Q: The target is a phage integrase central domain-containing protein from an unclassified Gilliamella.

Target sequence: MFFLSKLFKSTKPQTVNQWLDEYIKILDGRNLKPKTIEIKTYLIKVIRQQIGDNPLPQITPPDISKIIKIYTDQDKAPSAKCMYHLLKDVFREAYAHGWNDRNPAEP

Starting nanobody, numbered sequentially: QVQLVESGGGLVQVGGSLRLSCVVSGSISRFDLMGWYRQAPGKRREMVADITFSGITDYAGSVKGRFTISRDNAKKTSYLQMNNVKPEDTGVYYCRLSGGGDYWGQGTQVTVSS

Folding the sequences together gives this model.
């Protein structure tokens, strides 16, 4: 009768977009200030635009750096820092869930 | 599970006004953007406006100053107020809920007549 537990497990996310859909449920459960929610909403939009369709386990440190460069090219150092911290958390959670072998945002 | 229903489309004269509504059934996240997109025949679907949970807005340059997006989080509804409409505003308008997922409405026709 335990085959039912397999029917209720979520499927492994294949793409960054599929993982972000689950990651946002995790964020939504946190006690975040309204300004933090607003900032992360727009940062996630950028992540989806840049790597959303990419296979989740194939994201590399150069992929992370390229996203950060969007902000540094615009002289937006505070936004670059916020994006980097978000990307670290996104992939830390993916690693903690077993979806990635490493966190590509960690040195 | 999440469904979006647009309403308020129709025929409007050049320089006139029209208000579109989009009601979401199902769960909404505080990270969900509510947005409006449009598609003219033979053209790609383009962003018109979006709005965060806290009410911060973004607009396409072609509609800035003429269109206003708003949302009512209690009613799970977004609104697009279209003022001073032009012939190039003609198209099918789609609402979008994006963030924790990506959902689209069925579309509502807006036709601007001279």
């Amino acid at each position: 009768m335990f085959f039912l537990s397999k029917l209720f497990k979520s499927t492994k996310p294949q793409t960054v977009n599929q993982w972000l859909d689950e990651y946002i449920k995790i964020l939504d459960g946190r006690n975040l200030k309204p300004k933090t929610i607003e900032i992360k909403t727009y940062l996630i939009k950028v992540i989806r635009q840049q790597i959303g369709d990419n296979p989740l386990p194939q994201i590399t440190p150069p992929d992370i750096s390229k996203i950060i460069k969007i902000y540094t090219d615009q002289d937006k150092a505070p936004s670059a820092k916020c994006m980097y911290h978000l990307l670290k958390d996104v992939f830390r959670e993916a690693y903690a869930h077993g979806w990635n072998d490493r966190n590509p945002a960690e040195p | 599970q999440v469904q979006l229903v647009e309403s308020g489309g129709g025929l409007v004269q050049v320089g006139g006004s029209l208000r579109l509504s989009c009601v979401v059934s199902g769960s909404i996240s505080r990270f969900d953007l509510m947005g409006w997109y449009r598609q003219a025949p033979g053209k790609r679907r383009e962003m018109v406006a979006d709005i965060t949970f806290s009410g911060i807005t973004d607009y396409a340059g072609s509609v800035k100053g003429r269109f206003t997006i708003s949302r009512d989080n209690a009613k799970k509804t977004s609104y697009l107020q279209m003022n001073n409409v032009k012939p190039e505003d003609t198209g099918v308008y789609y609402c979008r809920l994006s963030g924790g997922g990506d959902y689209w409405g069925q579309g509502t026709q807006v036709t601007v007549s001279s």

A: All structures and binding effects here are predictions from models, not measurements.

Q: The first variant makes the binder edits R30S, T52I and G101S. In CDR1, R30 forms a salt bridge with target D28, hydrogen-bonds to the backbone of target D28 and R30, and rests on I37. T52 in CDR2 meets target Y42, and G101 in CDR3 grazes D21. Is predicted affinity intact?

A: No, it drops, and no reliable pose emerges. Serine lacks arginine's reach and charge, which may matter, but the edits can't be separated.

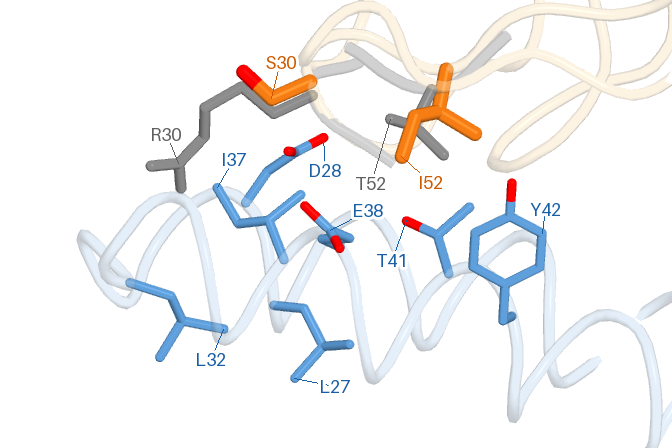
R30S and T52I near target D28, I37 and Y42, with old side chains gray, new ones orange and target residues blue. These views use one predicted model apiece and draw its polar contacts as dashes; only those that persist from model to model count as bonds in the text.

Q: Next come R30K, at that same arginine, and T57I, at a CDR2 residue that brushes target Y42. What's the predicted effect on binding?

A: Negative, with the pose again uncertain. Lysine keeps the charge but offers fewer hydrogen bonds than arginine, though T57I could also be responsible.

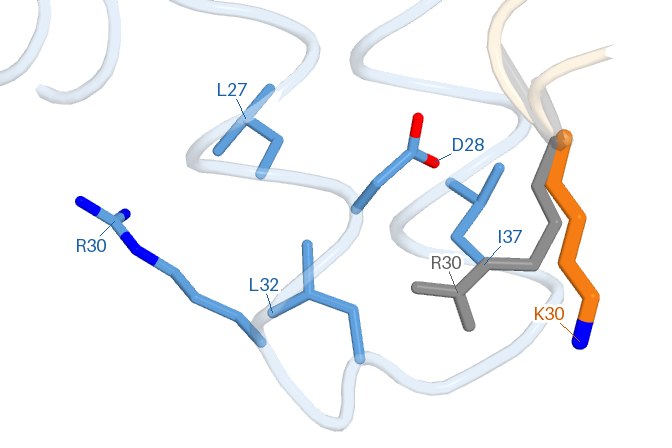
R30K beside target D28, R30 and I37.

Q: Binder L33 in CDR1 lies against target T41, Y42 and K45, I56 in CDR2 against E38 and Y42, and G101 near D21. True or false: L33A, I56V and G101L together change predicted binding very little.

A: False; it deteriorates, and the model can't settle on a placement. Shortening two hydrophobic side chains may thin the interface, or the added leucine may crowd it.

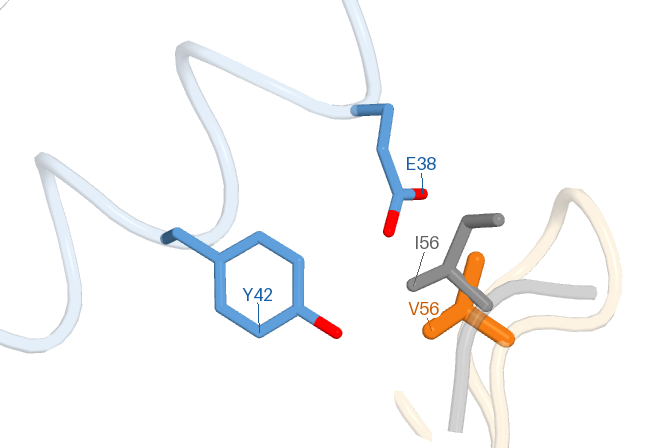
I56V beside target E38 and Y42.

Q: Binder G100 in CDR3 only skims target D21 and I24. Does G100R leave predicted affinity intact?

A: Yes, it's about the same. The arginine settles against target I24 without finding a salt bridge, so it seems merely accommodated. The starting design remains the baseline.

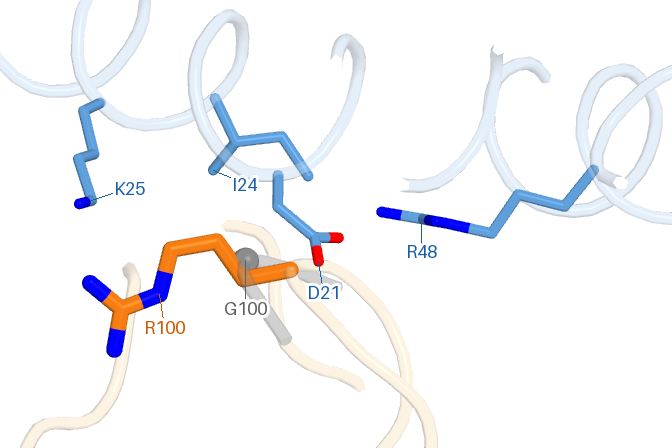
G100R among target D21, I24, K25 and R48.

Q: Binder S98 in CDR3 makes no lasting contact with the target. What's the predicted effect of S98Q?

A: Positive. The longer glutamine reaches target R48, and that added contact may explain the gain. S98Q joins the baseline.

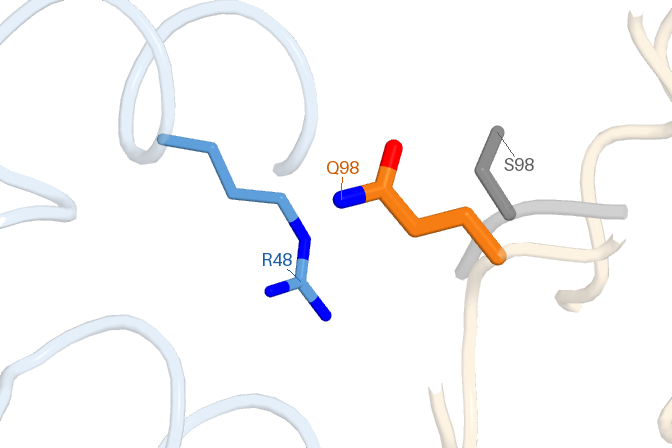
S98Q beside target R48.

Q: Now R30Y, D58K and G99F. Binder R30 holds target D28, D58 in CDR2 pairs with K45, and the backbone of G99 in CDR3 hydrogen-bonds to R48. True or false: predicted binding hardly changes.

A: False; it deteriorates sharply, with no dependable pose. Each edit has a plausible cost: a lost positive charge, a lysine facing target K45, and a ring where there was no side chain.

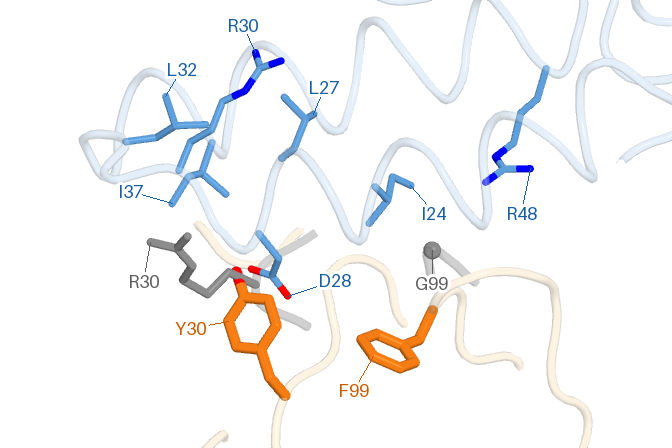
R30Y and G99F laid onto the earlier design's pose, near target D28, I37 and R48.

Q: Binder I56 touches target E38 and Y42, while G100 skims D21, I24 and K25. Do I56R and G100R leave predicted affinity intact?

A: No, it actually increases. R56 keeps the isoleucine's partners. R100 lies along target I24 and K25 and forms a salt bridge with D28, which binder R30 gives up. G100R alone was neutral on the starting design, so the gain may need I56R or the new context. Both are carried forward.

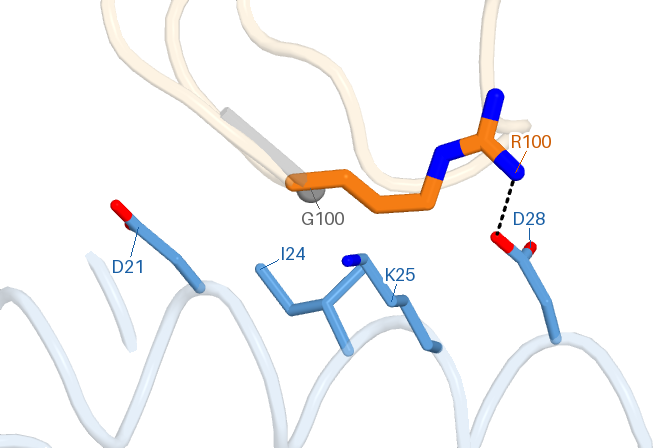
G100R among target D21, I24, K25 and D28.

Q: Binder F31 in CDR1 sits in a largely hydrophobic patch made by target I24, L27, D28, L32, I37 and K40. What's the predicted effect of F31L?

A: Neutral, so the baseline stays. Leucine retains target I24, L27 and I37, while binder R30 loses its hydrogen bond to the D28 backbone. Covering the patch's hydrophobic center seems sufficient, even without a ring.

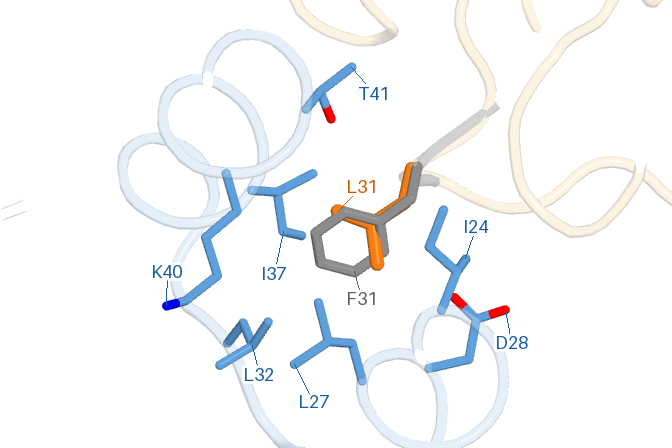
F31L among target I24, L27, L32 and I37.

Q: Binder S54 in CDR2 hydrogen-bonds to target E38, and Q98 leans on R48. True or false: S54Y with Q98W changes predicted binding very little.

A: True. The tyrosine covers target P34, I37 and E38, the tryptophan spans K45 and R48, and binder L33 picks up Y42. The extra packing may just offset the lost hydrogen bond. Neither edit is kept.

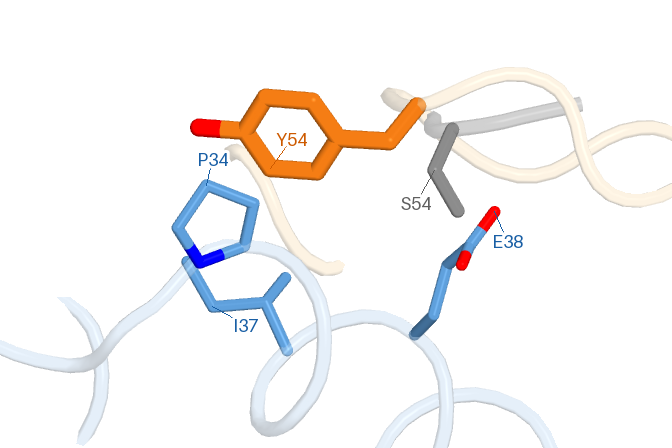
S54Y beside target P34, I37 and E38.

Q: Back to binder F31, in the patch around target I24, L27 and I37. Does predicted affinity survive F31K?

A: No, it drops steeply, and no convincing pose remains. Burying a charge among hydrophobic side chains, close to target K40, is probably costly.

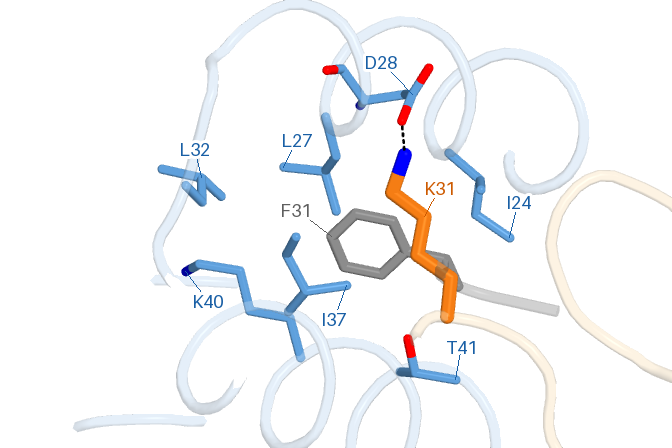
F31K among target I24, L27, I37 and K40.

Q: Binder L33 rests on target T41 and K45, and S54 bonds to E38. What's the predicted effect of L33D with S54G?

A: Strongly negative. D33 forms a salt bridge with target K45, but binder D58 loses its own, R56 leaves Y42, and G54 hardly reaches E38. New contacts elsewhere don't compensate. Another acid may simply compete for K45 while sacrificing leucine's packing, though neither edit is isolated.

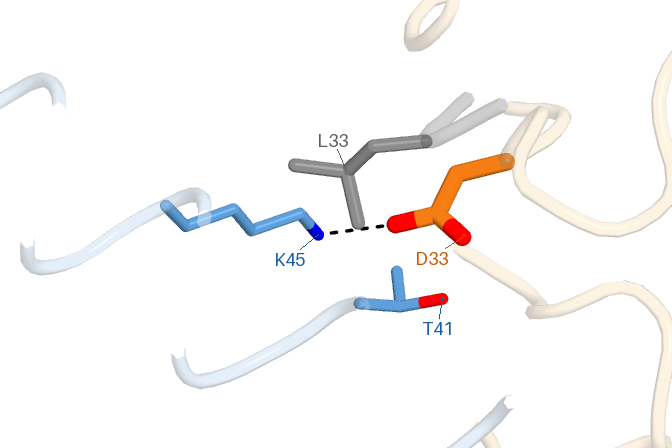
L33D beside target T41 and K45.

Q: Binder F31 fills the hydrophobic patch, and G99's backbone bonds to target R48. True or false: F31L with G99A leaves predicted binding nearly unchanged.

A: False; it deteriorates badly, and the placement becomes unreliable. Since F31L alone was neutral, suspicion falls on G99A. Even a methyl group may be too much there, or the loop may need glycine's backbone freedom.

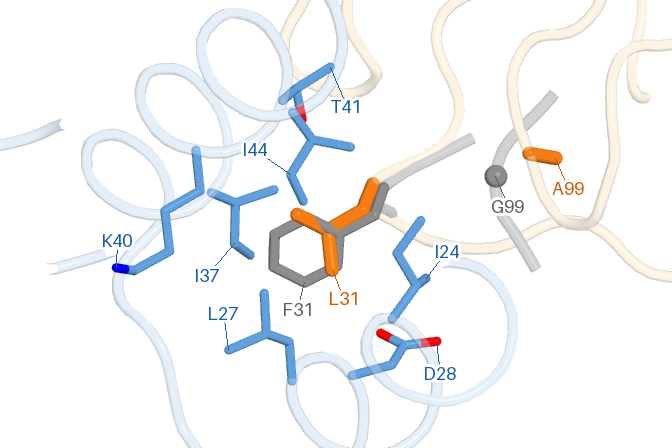
F31L and G99A near target I24, L27, I37 and I44.

Q: Does G99D alone, at the glycine bonded to target R48, leave predicted affinity intact?

A: No, it falls a long way. The aspartate only grazes target D21, I24 and R48, and the backbone bond disappears. Binder R30 regains its salt bridge, but S29, F31 and Q98 lose contacts. The loop's fit apparently matters more than offering R48 an opposite charge.

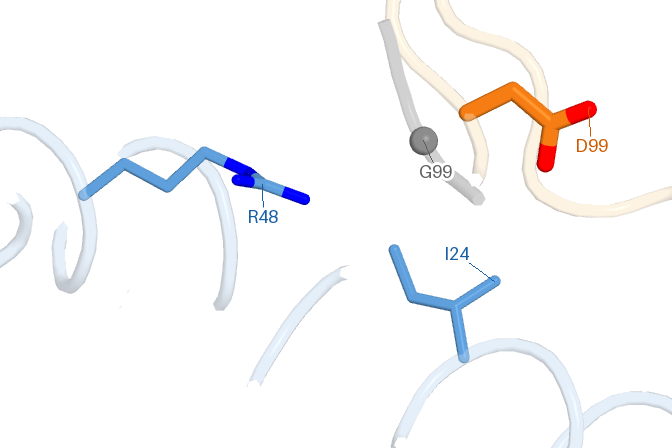
G99D beside target I24 and R48.

Q: What's the predicted effect of F31V, in the hydrophobic patch, with D58S, at an acid paired with target K45?

A: Strongly negative, with no trustworthy pose. Valine may be too short to fill the patch, and serine can't form the salt bridge. Either or both could account for it.

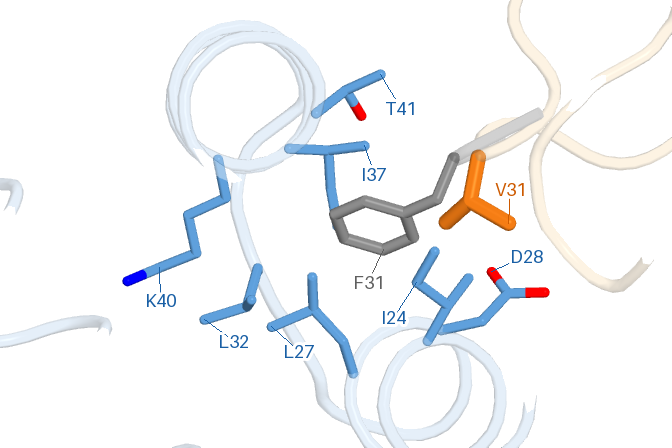
F31V among target I24, L27, L32 and I37.

Q: In this baseline, binder R30 touches target I37 and bonds to the backbone of target D28 and R30. True or false: R30H makes little difference to predicted binding.

A: False; it deteriorates. Histidine keeps the I37 contact but loses the hydrogen bonds, probably because it lacks arginine's reach.

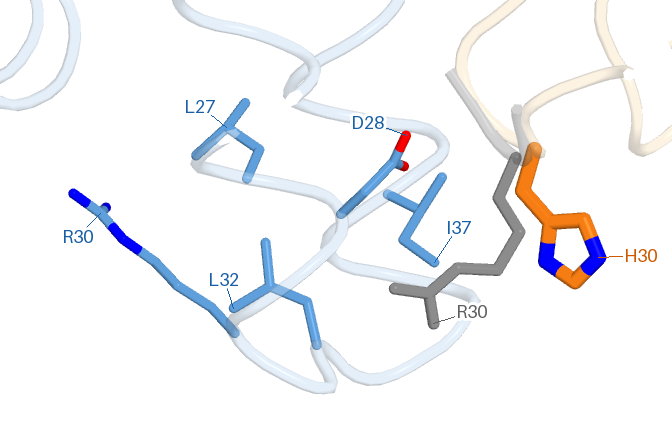
R30H beside target D28, R30 and I37.

Q: Binder S29 in CDR1 hydrogen-bonds to target D28. Is predicted affinity intact after S29D?

A: No, it drops sharply. The edit puts a negative charge beside target D28, likely turning attraction into repulsion. Binder F31 also slips off target L32, and binder R30's restored salt bridge doesn't make up for it.

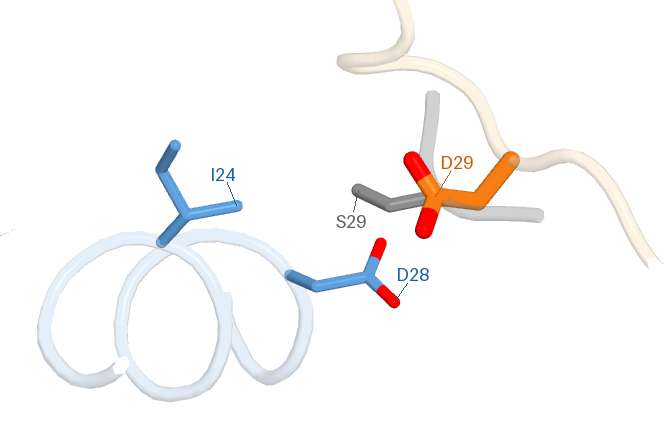
S29D beside target I24 and D28.

Q: Next are F31L, D32S and S54G. Binder F31 occupies the patch, D32 in CDR1 has no regular partner, and S54 bonds to target E38. What's the predicted effect?

A: Positive, and all three enter the baseline. L31 contacts target I24, L27, I37 and K40, while S32 brushes T41. The G54 backbone and binder T52 both hydrogen-bond to target E38, although R56 leaves it and binder R30 loses its bond to the D28 backbone. F31L alone was neutral and S54G also appeared in a much poorer variant, so removing the unpaired acid or rearranging the bonds to E38 may help, but no edit can take sole credit.

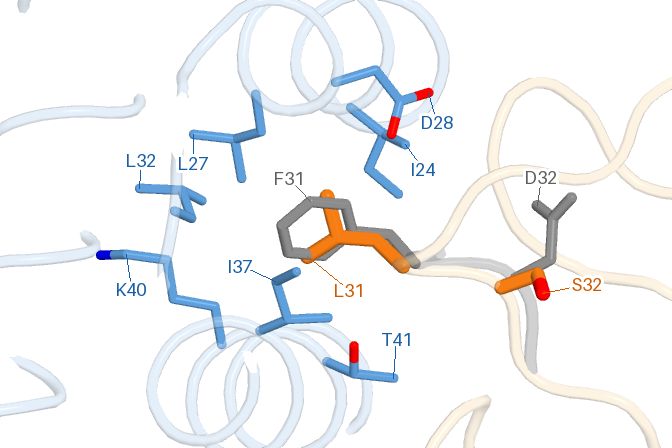
F31L and D32S near target I24, L27, I37 and T41.

Q: Binder Q98 still leans on target R48. True or false: reverting it with Q98S changes predicted binding very little.

A: True, although the contact disappears. Glutamine helped earlier, so its contribution may depend on the rest of the interface. The baseline keeps Q98.

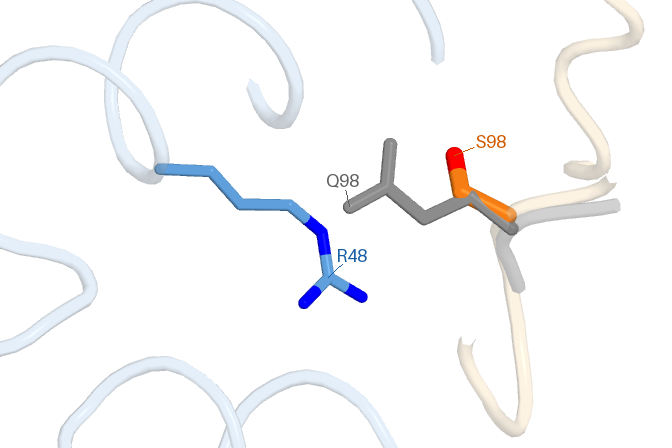
Q98S beside target R48.

Q: Binder L33 touches target K45, G55 in CDR2 grazes E38, and G99 bonds to R48. Do L33I, G55V and G99Y leave predicted affinity intact?

A: No, it drops greatly. I33 meets target T41 and K45, V55 finds no stable partner, and Y99 lies on I24 without the R48 bond. Binder R30 reclaims the D28 salt bridge as R100 loses it. The edits aren't separated, but the result matches every other replacement of G99.

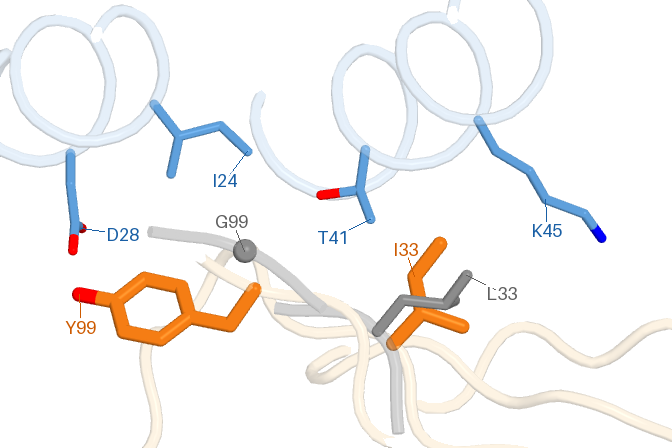
G99Y and L33I near target I24, D28, T41 and K45.

Q: Which design comes out best overall?

A: The one carrying F31L, D32S, S54G, I56R, S98Q and G100R. It is predicted to bind far better than the start, with a confidently modelled interface.

Its sequence: QVQLVESGGGLVQVGGSLRLSCVVSGSISRLSLMGWYRQAPGKRREMVADITFGGRTDYAGSVKGRFTISRDNAKKTSYLQMNNVKPEDTGVYYCRLQGRGDYWGQGTQVTVSS

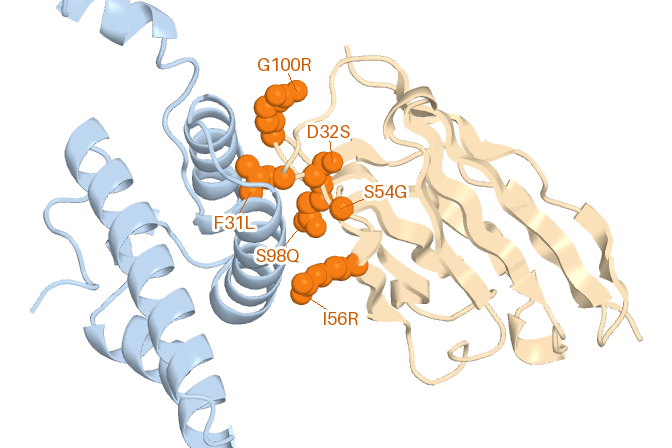
The final complex, with the target pale blue, the binder pale orange and side chains that differ from the start as orange spheres.

Q: What does this target want from a binder?

A: The predictions favor leucine or phenylalanine at binder position 31, filling the helical patch of target I24, L27 and I37, and glycine at 99, with its backbone bonded to target R48. Around target D28, they favor a neutral hydrogen-bond donor like S29 and arginine at 30, with R100 supplying the salt bridge in the best design.

That design also meets target K45 with binder L33 and the acids D50 and D58, and target E38 with hydrogen bonds from T52 and the G54 backbone, though these contributions aren't isolated. Position 98 is more forgiving, with glutamine helping in one context.

The predictions argue against a charge at 31, an acid at 29, and replacing R30 or G99. Less certainly, they argue against losing D58 or making position 33 small or acidic.